Design review of a minibinder against a bacterial FeoA-like protein

The starting design was an 88-residue minibinder that sat against a strand and neighboring helices of its target, a bacterial ferrous iron transporter FeoA-like domain-containing protein. All structures and binding outcomes here were computed, and none was measured.

Target sequence: MDPELSQLGKAEASGDDAQNAVPLTQLPTGRQARIVRVVHDHDGHWRKLSALGIVPGAIVVLQQRFPTYAMRVGMSTVAVDKQLAQLIWVTPL

Starting design: MEWWVKEAEKALKDVYKEVEKAGGRKLSLVFEVKNLYGVDLAEEMKIADYIRKKVKKFMKKKGIKSKKLEVLPVLYSDDPHRFLVMIA

Co-folded model of the target and the binder:
């Protein structure tokens, strides 16, 4: 954590620092996390994820990893394959 | 009647077998609906809802109870149209 953040009067980067982000595939099931970024893939799958609420700042809970990744986002459940799950970077809360 | 119903019904034959085998226990099953040409996410959501309704009706017919039934399209990095059925 950079001490200059305290001088700016906000600690908003401390809990959301990308240094602590992991791909969704590494989040334990049942663990709550904040999405910090979604990698923009060549085929543009990030657009479908965005349409389903998978965007920076959203809170997710991973529900299962098998047979496919399923996560709760807001009031909805979203299912993705492993390759797409790897595009979703989260900081565990 | 939607054009994809025939293909969804073909996939449902195997889904019904797995649902009956589980008998109300937890089930998480991915399956493919073939021959879905030009289907976007909105249409996949309609297909998922159709499948959910059919599985619910099948469970009622068989006396199978659960706390929760969800059916979702699975977003894939490649082109197959697959769906997840979760029963708890």
């Amino acid at each position: 954590m950079d001490p200059e953040l305290s001088q700016l009067g906000k600690a908003e980067a401390s809990g959301d620092d990308a240094q602590n982000a992991v791909p969704l595939t590494q989040l334990p099931t049942g663990r709550q996390a904040r999405i910090v970024r979604v990698v923009h893939d060549h085929d543009g799958h990030w657009r479908k994820l965005s349409a389903l609420g998978i965007v920076p700042g959203a809170i997710v809970v991973l529900q299962q990893r098998f047979p496919t990744y399923a996560m709760r986002v807001g009031m909805s459940t979203v299912a993705v394959d492993k390759q797409l799950a790897q595009l979703i970077w989260v900081t565990p809360l | 009647m939607e054009w994809w119903v025939k293909e969804a019904e073909k996939a449902l034959k195997d889904v019904y077998k797995e649902v009956e085998k589980a008998g109300g226990r937890k089930l998480s099953l991915v399956f493919e609906v073939k021959n879905l040409y030009g289907v976007d996410l909105a249409e996949e959501m309609k297909i998922a809802d159709y499948i959910r309704k059919k599985v619910k009706k099948f469970m009622k017919k068989k006396g199978i109870k659960s706390k929760k039934l969800e059916v979702l399209p699975v977003l894939y990095s490649d082109d197959p149209h697959r769906f997840l059925v979760m029963i708890a």

The binder's second strand and the loop after it, from E70 to S77, ran along target residues T77 to D81, with binder L75 pairing backbone to backbone with target A79 and D81. Binder V30 and L84 covered the target's P67 and T68 loop, while binder S28 hydrogen-bonded to target Q64. Binder L41 and L75 rested on L52 in a target helix. Each mutant was compared with the template, meaning the best design up to that point.

1. There was reason to expect that L to F at position 72, with L to Y at position 84, made binding much weaker. On the binder's second strand, F72 kept leucine's contact with target T77 but lost A79, and the hydrogen bond from binder E70 to target T77 disappeared. On the third strand, Y84 kept target P67 and T68, added A70 and A79, and hydrogen-bonded to Q64. The rings may have crowded the interface, though neither substitution could be blamed alone.

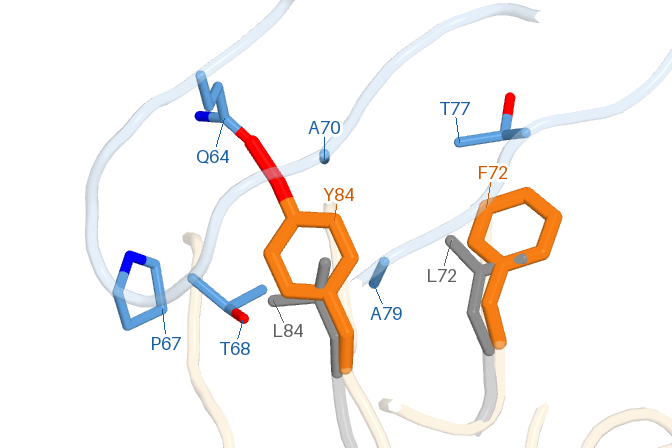
L to F at 72 and L to Y at 84 near target Q64, P67, T68, T77 and A79, with old side chains in gray, new ones in orange and target residues in blue. These views use one predicted model apiece and draw its polar contacts as dashes; only those that persist from model to model count as bonds in the text.

2. The mutant with Y to F at position 76 and L to Y at position 84 was predicted to bind less favorably than the template. Binder loop residue F76 still lay against target D81 but lacked the earlier backbone hydrogen bond to H45. Y84 again added contacts with target Q64 and A70. Its presence in both mutants predicted to be weaker suggested, without proving, that tyrosine fitted poorly there despite its reach.

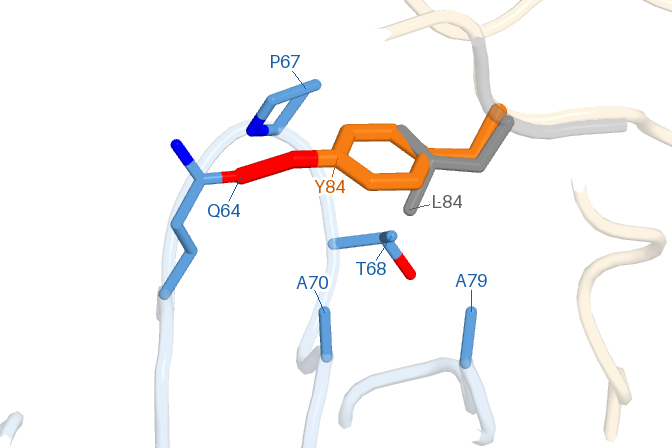
L to Y at 84 with target Q64, P67, T68, A70 and A79.

3. With V to L at position 30 and G to N at position 38, the binder likely ranked above the template. On the first strand, L30 touched target P67, where valine had touched both P67 and T68. Binder loop position 38 made no lasting target contact before or after. The contacts did not explain the gain or show which substitution supplied it. Both were carried forward in the new template.

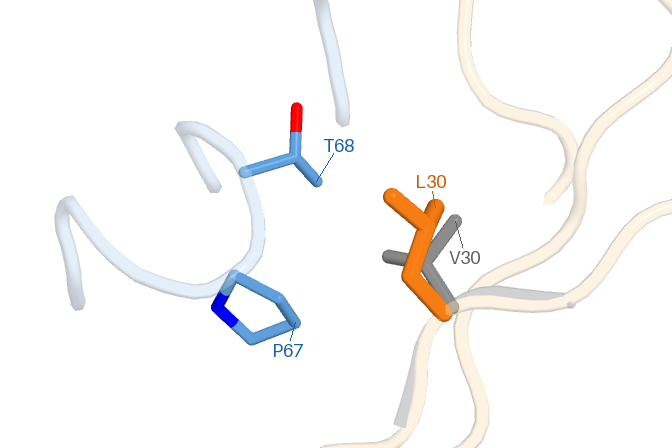
V to L at 30 beside target P67 and T68.

4. P to Q at position 73, with L to M at position 75, was expected to weaken binding. At the end of the binder's second strand, Q73 only grazed target L52 and A79. M75 preserved the backbone pairing and the contact with target L52, but traded V80 for K48 and L49, while binder M86 settled against target A70. Losing proline's rigidity or leucine's branched shape could have been the cost.

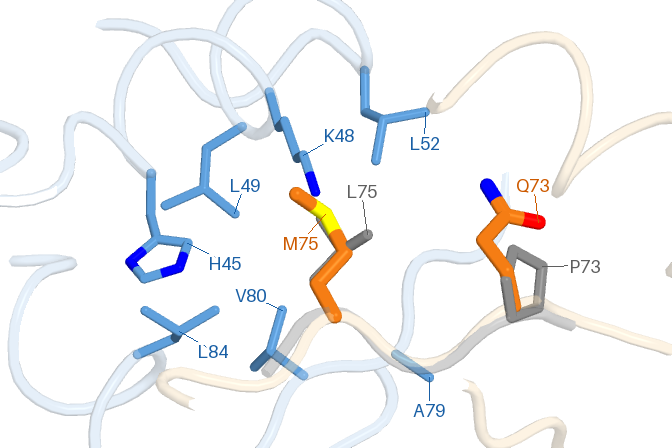
P to Q at 73 and L to M at 75 with target K48, L49, L52, A79 and V80.

5. In the modelled complex, the mutant with W to Y at position 3 bound about as favorably as the template. Neither ring made a lasting target contact from this loop near the binder's N terminus, which fitted the lack of effect. The template was kept.

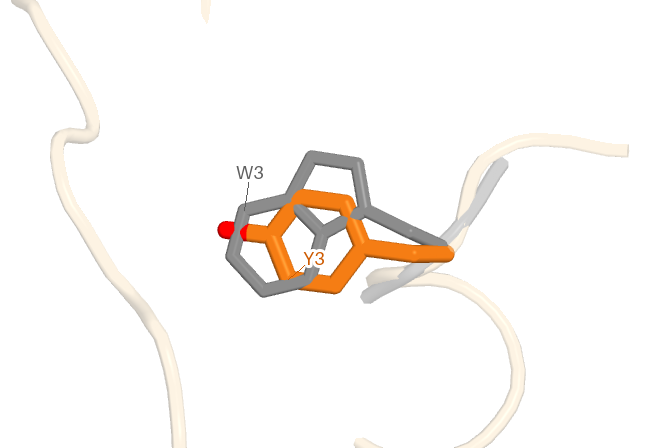
W to Y at 3, with no target residue close enough to draw.

6. With S to Y at position 28 and M to I at position 86, the binder likely ranked far below the template. On the first strand, Y28 leaned on target Q64 and P67 in place of serine's hydrogen bond to Q64. On the third, M86 had only brushed target Q64, A70 and T77, and I86 brushed T77 alone. Replacing a small hydrogen-bonding residue with a ring seemed the likelier cause, but it was not tested separately.

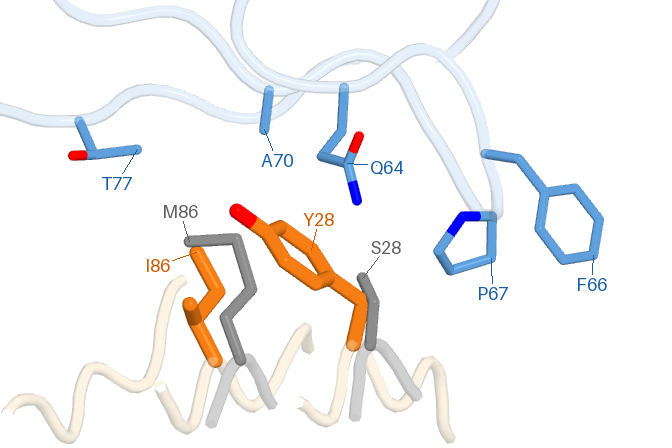
S to Y at 28 and M to I at 86 with target Q64, F66, P67, A70 and T77.

7. There was reason to expect that L to I at position 41 made binding weaker. Leucine had reached from the binder's second helix to target L52, whereas isoleucine held no consistent contact. The two are equal in size, so isoleucine's branching closer to the backbone probably left it short of this hydrophobic partner.

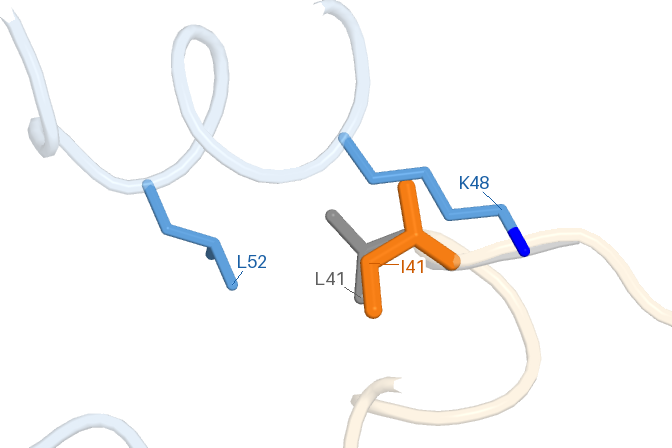
L to I at 41 near target K48 and L52.

8. The mutant with E to S at position 70 and L to S at position 72 was predicted to bind about as well as the template. Binder S70 lost glutamate's hydrogen bond to target T77. S72 gave up leucine's packing on target T77 and A79 but hydrogen-bonded to the T77 backbone, and binder M86 gained contact with target Q64. The new interactions may have offset the losses. The template was unchanged.

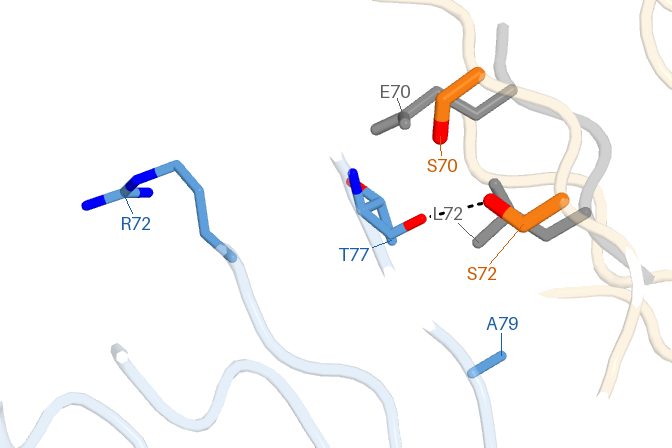
E to S at 70 and L to S at 72 with target R72, T77 and A79.

9. With S to N at position 28 and L to A at position 30, the binder likely fell far below the template. N28, although polar, rested on target Q64 and P67 without serine's hydrogen bond. A30 still touched target P67, but binder L84 lost target T68. As with tyrosine, a larger residue at 28 accompanied a lost bond to Q64 and a steep predicted decline, though again alongside another substitution.

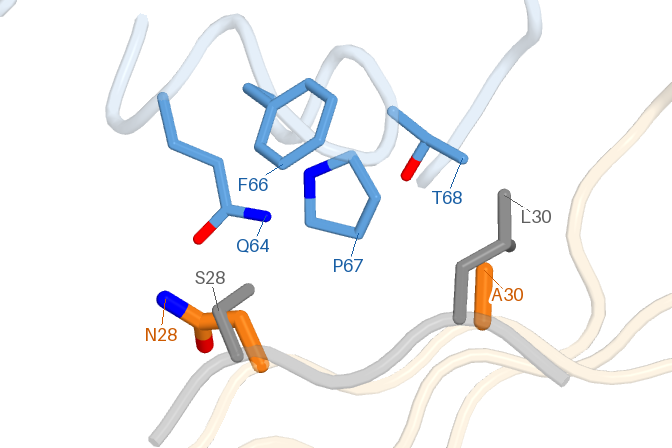
S to N at 28 and L to A at 30 with target Q64, F66, P67 and T68.

10. Y to S at position 76 was expected to make binding much stronger. Tyrosine had lain against target D81, whereas serine hydrogen-bonded to it. Binder positions 76 and 77 both lost their backbone hydrogen bonds to target H45, while binder L30 gained target T68 and binder L75 gained target L49. A small hydroxyl side chain probably suited the charged aspartate better than a ring did, and may have let the binder seat more closely. This mutant became the template.

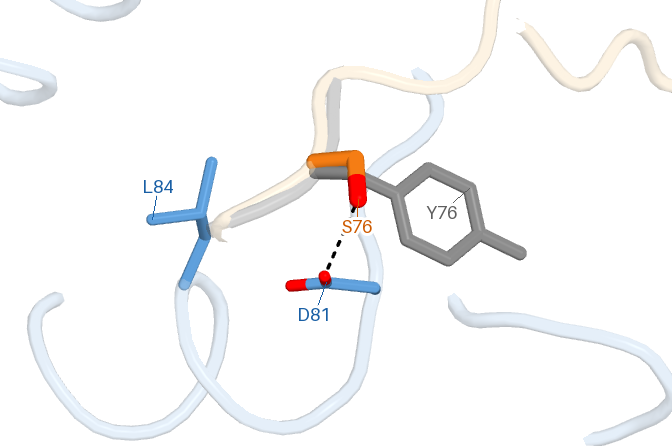
Y to S at 76 beside target D81 and L84.

11. In the modelled complex, the mutant with G to K at position 63 bound about as favorably as the template. This binder loop position had no persistent target contact with either residue, so the added charge apparently found no partner.

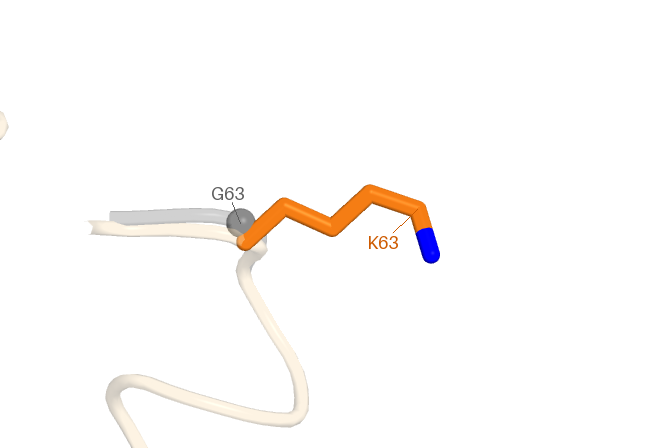
G to K at 63, with no target residue close enough to draw.

12. With L to G at position 75, the binder likely ranked below the template. Glycine kept the backbone pairing with target A79 and D81 but lost leucine's packing against K48, L49, L52 and V80. Binder S77 regained its backbone bond to target H45, evidently without making up the loss. The side chain therefore seemed to matter in its own right, by filling a largely hydrophobic patch between the target's helix and strand.

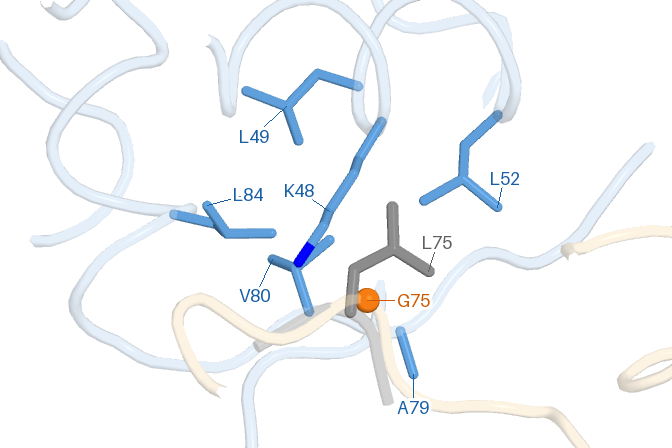
L to G at 75 with target K48, L49, L52, A79, V80 and L84.

13. There was reason to expect that D to K at position 49, with M to R at position 86, made binding neither stronger nor weaker. The charge reversal on the binder's second helix lay out of steady contact with the target. R86 replaced methionine's glancing contacts with hydrogen bonds to target Q63 and Q64, yet the pair brought no predicted benefit.

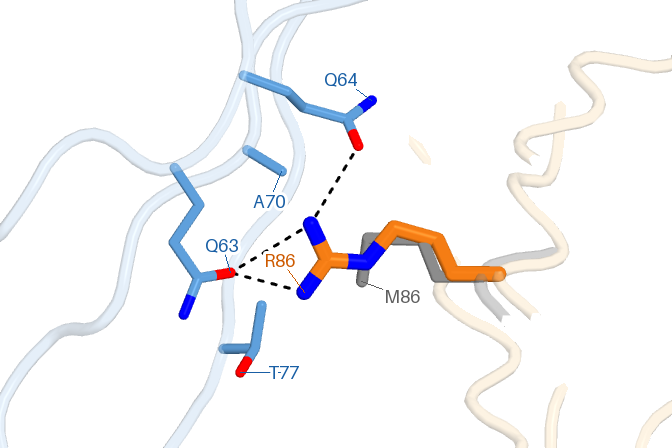
M to R at 86 with target Q63, Q64, A70 and T77.

14. The mutant with A to V at position 8 and M to R at position 86 was computed to bind about as well as the template. Position 8, on the binder's first helix, did not engage the target with either residue. R86 formed the same bonds to target Q63 and Q64, again without advantage.

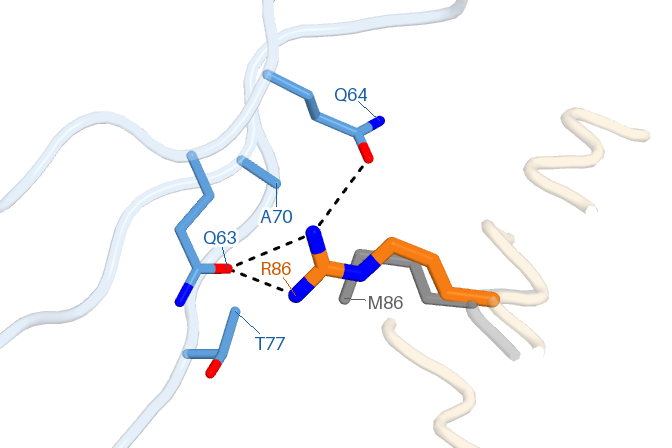
M to R at 86 alongside target Q63, Q64, A70 and T77.

15. With M to R at position 86 alone, the binder likely ranked alongside the template. The bonds to target Q63 and Q64 returned, and binder S77 regained its backbone bond to target H45. Arginine thus appeared neutral by itself, perhaps because its bonds only repaid the cost of shedding water and fixing a long side chain in place. It was not carried forward.

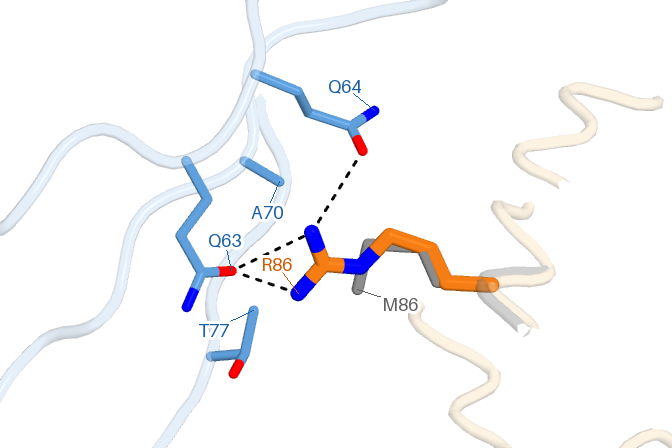
M to R at 86 near target Q63, Q64, A70 and T77.

16. L to F at position 41, with L to R at position 84, was expected to weaken binding greatly. The binder's leucines had covered target L52 and the P67 and T68 loop, respectively. The mutant could not be placed reliably on the target, so its contacts were unknown. Extra bulk at 41 or a charge at the largely nonpolar site of 84 could have been responsible.

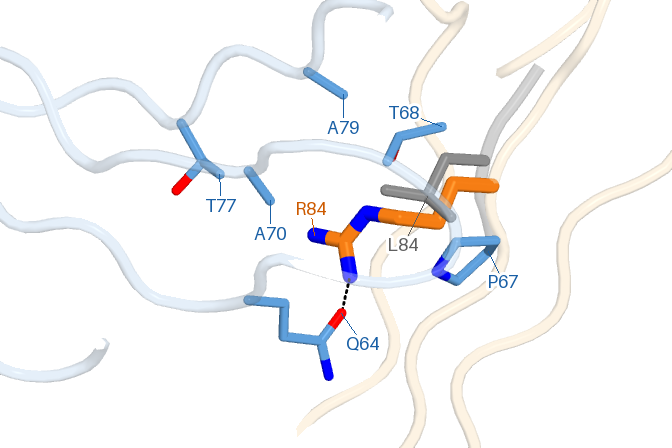
L to R at 84 with target Q64, P67, T68, A70, T77 and A79.

17. In the modelled complex, the mutant with L to A at position 30 bound about as favorably as the template. Alanine kept target P67, although binder positions 30 and 84 both lost T68. This tolerance pointed to asparagine at 28 as the main liability in mutant 9, with the caveat that the template had since changed.

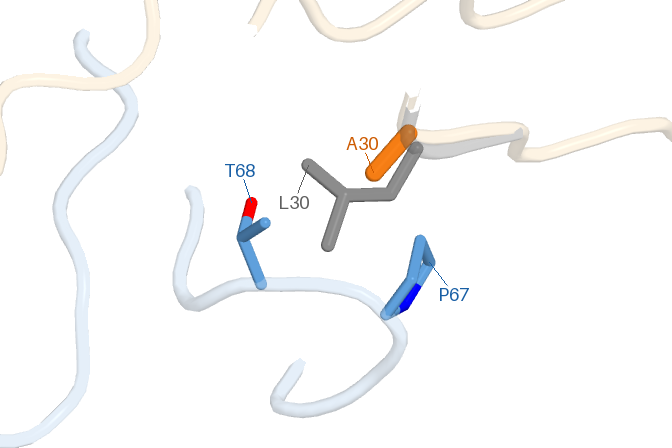
L to A at 30 beside target P67 and T68.

18. With A to V at position 8 alone, the binder likely stayed level with the template. Neither side chain held any contact with the target, and the first helix appeared to accept the extra bulk.

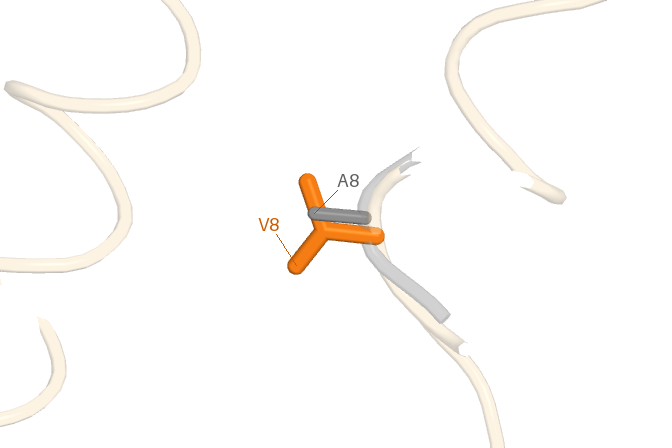
A to V at 8, with no target residue close enough to draw.

19. There was reason to expect that E to H at position 70, with M to H at position 86, made binding much weaker. Binder H70 lost the hydrogen bond to target T77 and found no replacement, while H86 only skimmed target Q64. Binder S77 regained its backbone bond to target H45. Mutant 8 had tolerated losing the bond from position 70, so poor accommodation of one or both rings was a plausible further cause.

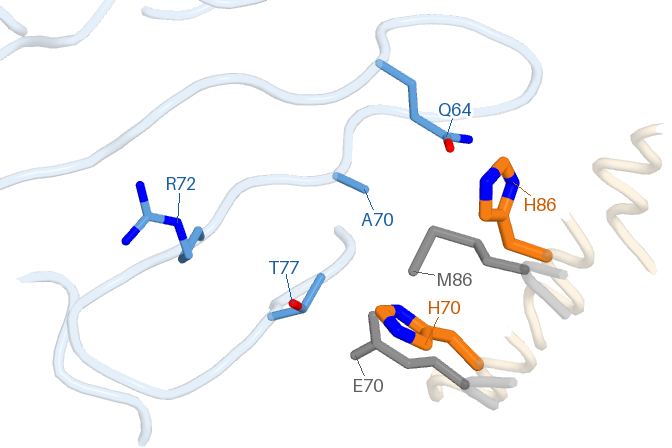
E to H at 70 and M to H at 86 with target Q64, A70, R72 and T77.

The best design overall was mutant 10, which carried V to L at position 30, G to N at position 38 and Y to S at position 76. It was predicted to bind far better than the start, and its interface was modelled with confidence.

Final design: MEWWVKEAEKALKDVYKEVEKAGGRKLSLLFEVKNLYNVDLAEEMKIADYIRKKVKKFMKKKGIKSKKLEVLPVLSSDDPHRFLVMIA

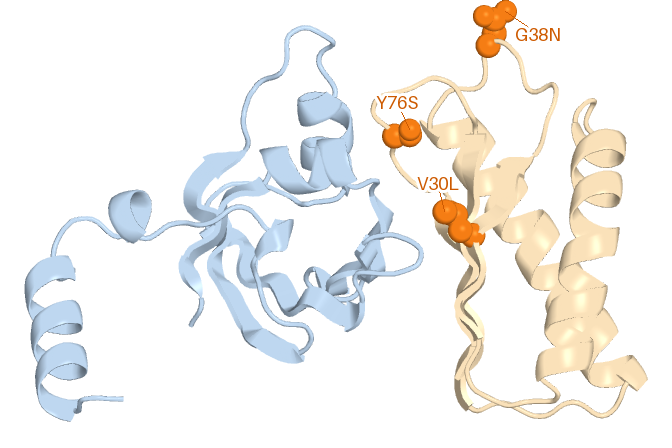
The final complex, with the target in pale blue, the binder in pale orange and the side chains that differ from the start as orange spheres.

For this target, the predictions favored a binder loop paired with the backbone of target A79 and D81. That loop did best with leucine at 75 filling the patch around target L49, L52 and V80, and serine at 76 bonding to target D81. Binder V74 and S77 supported it but were never varied. Leucine at 41, reaching target L52, was preferred to isoleucine. Paired substitutions suggested, less firmly, keeping serine at 28 for target Q64 and leucine at 84 for target P67 and T68.

Binder position 30 accepted alanine, 86 accepted arginine, and 70 and 72 accepted serine together. The predictions argued against stripping the side chain from 75, and every mutant that introduced an aromatic ring at 28, 41, 70, 72, 84 or 86 fared worse, though always with a second substitution. Close fit of small polar and aliphatic side chains appeared to matter more than added contacts.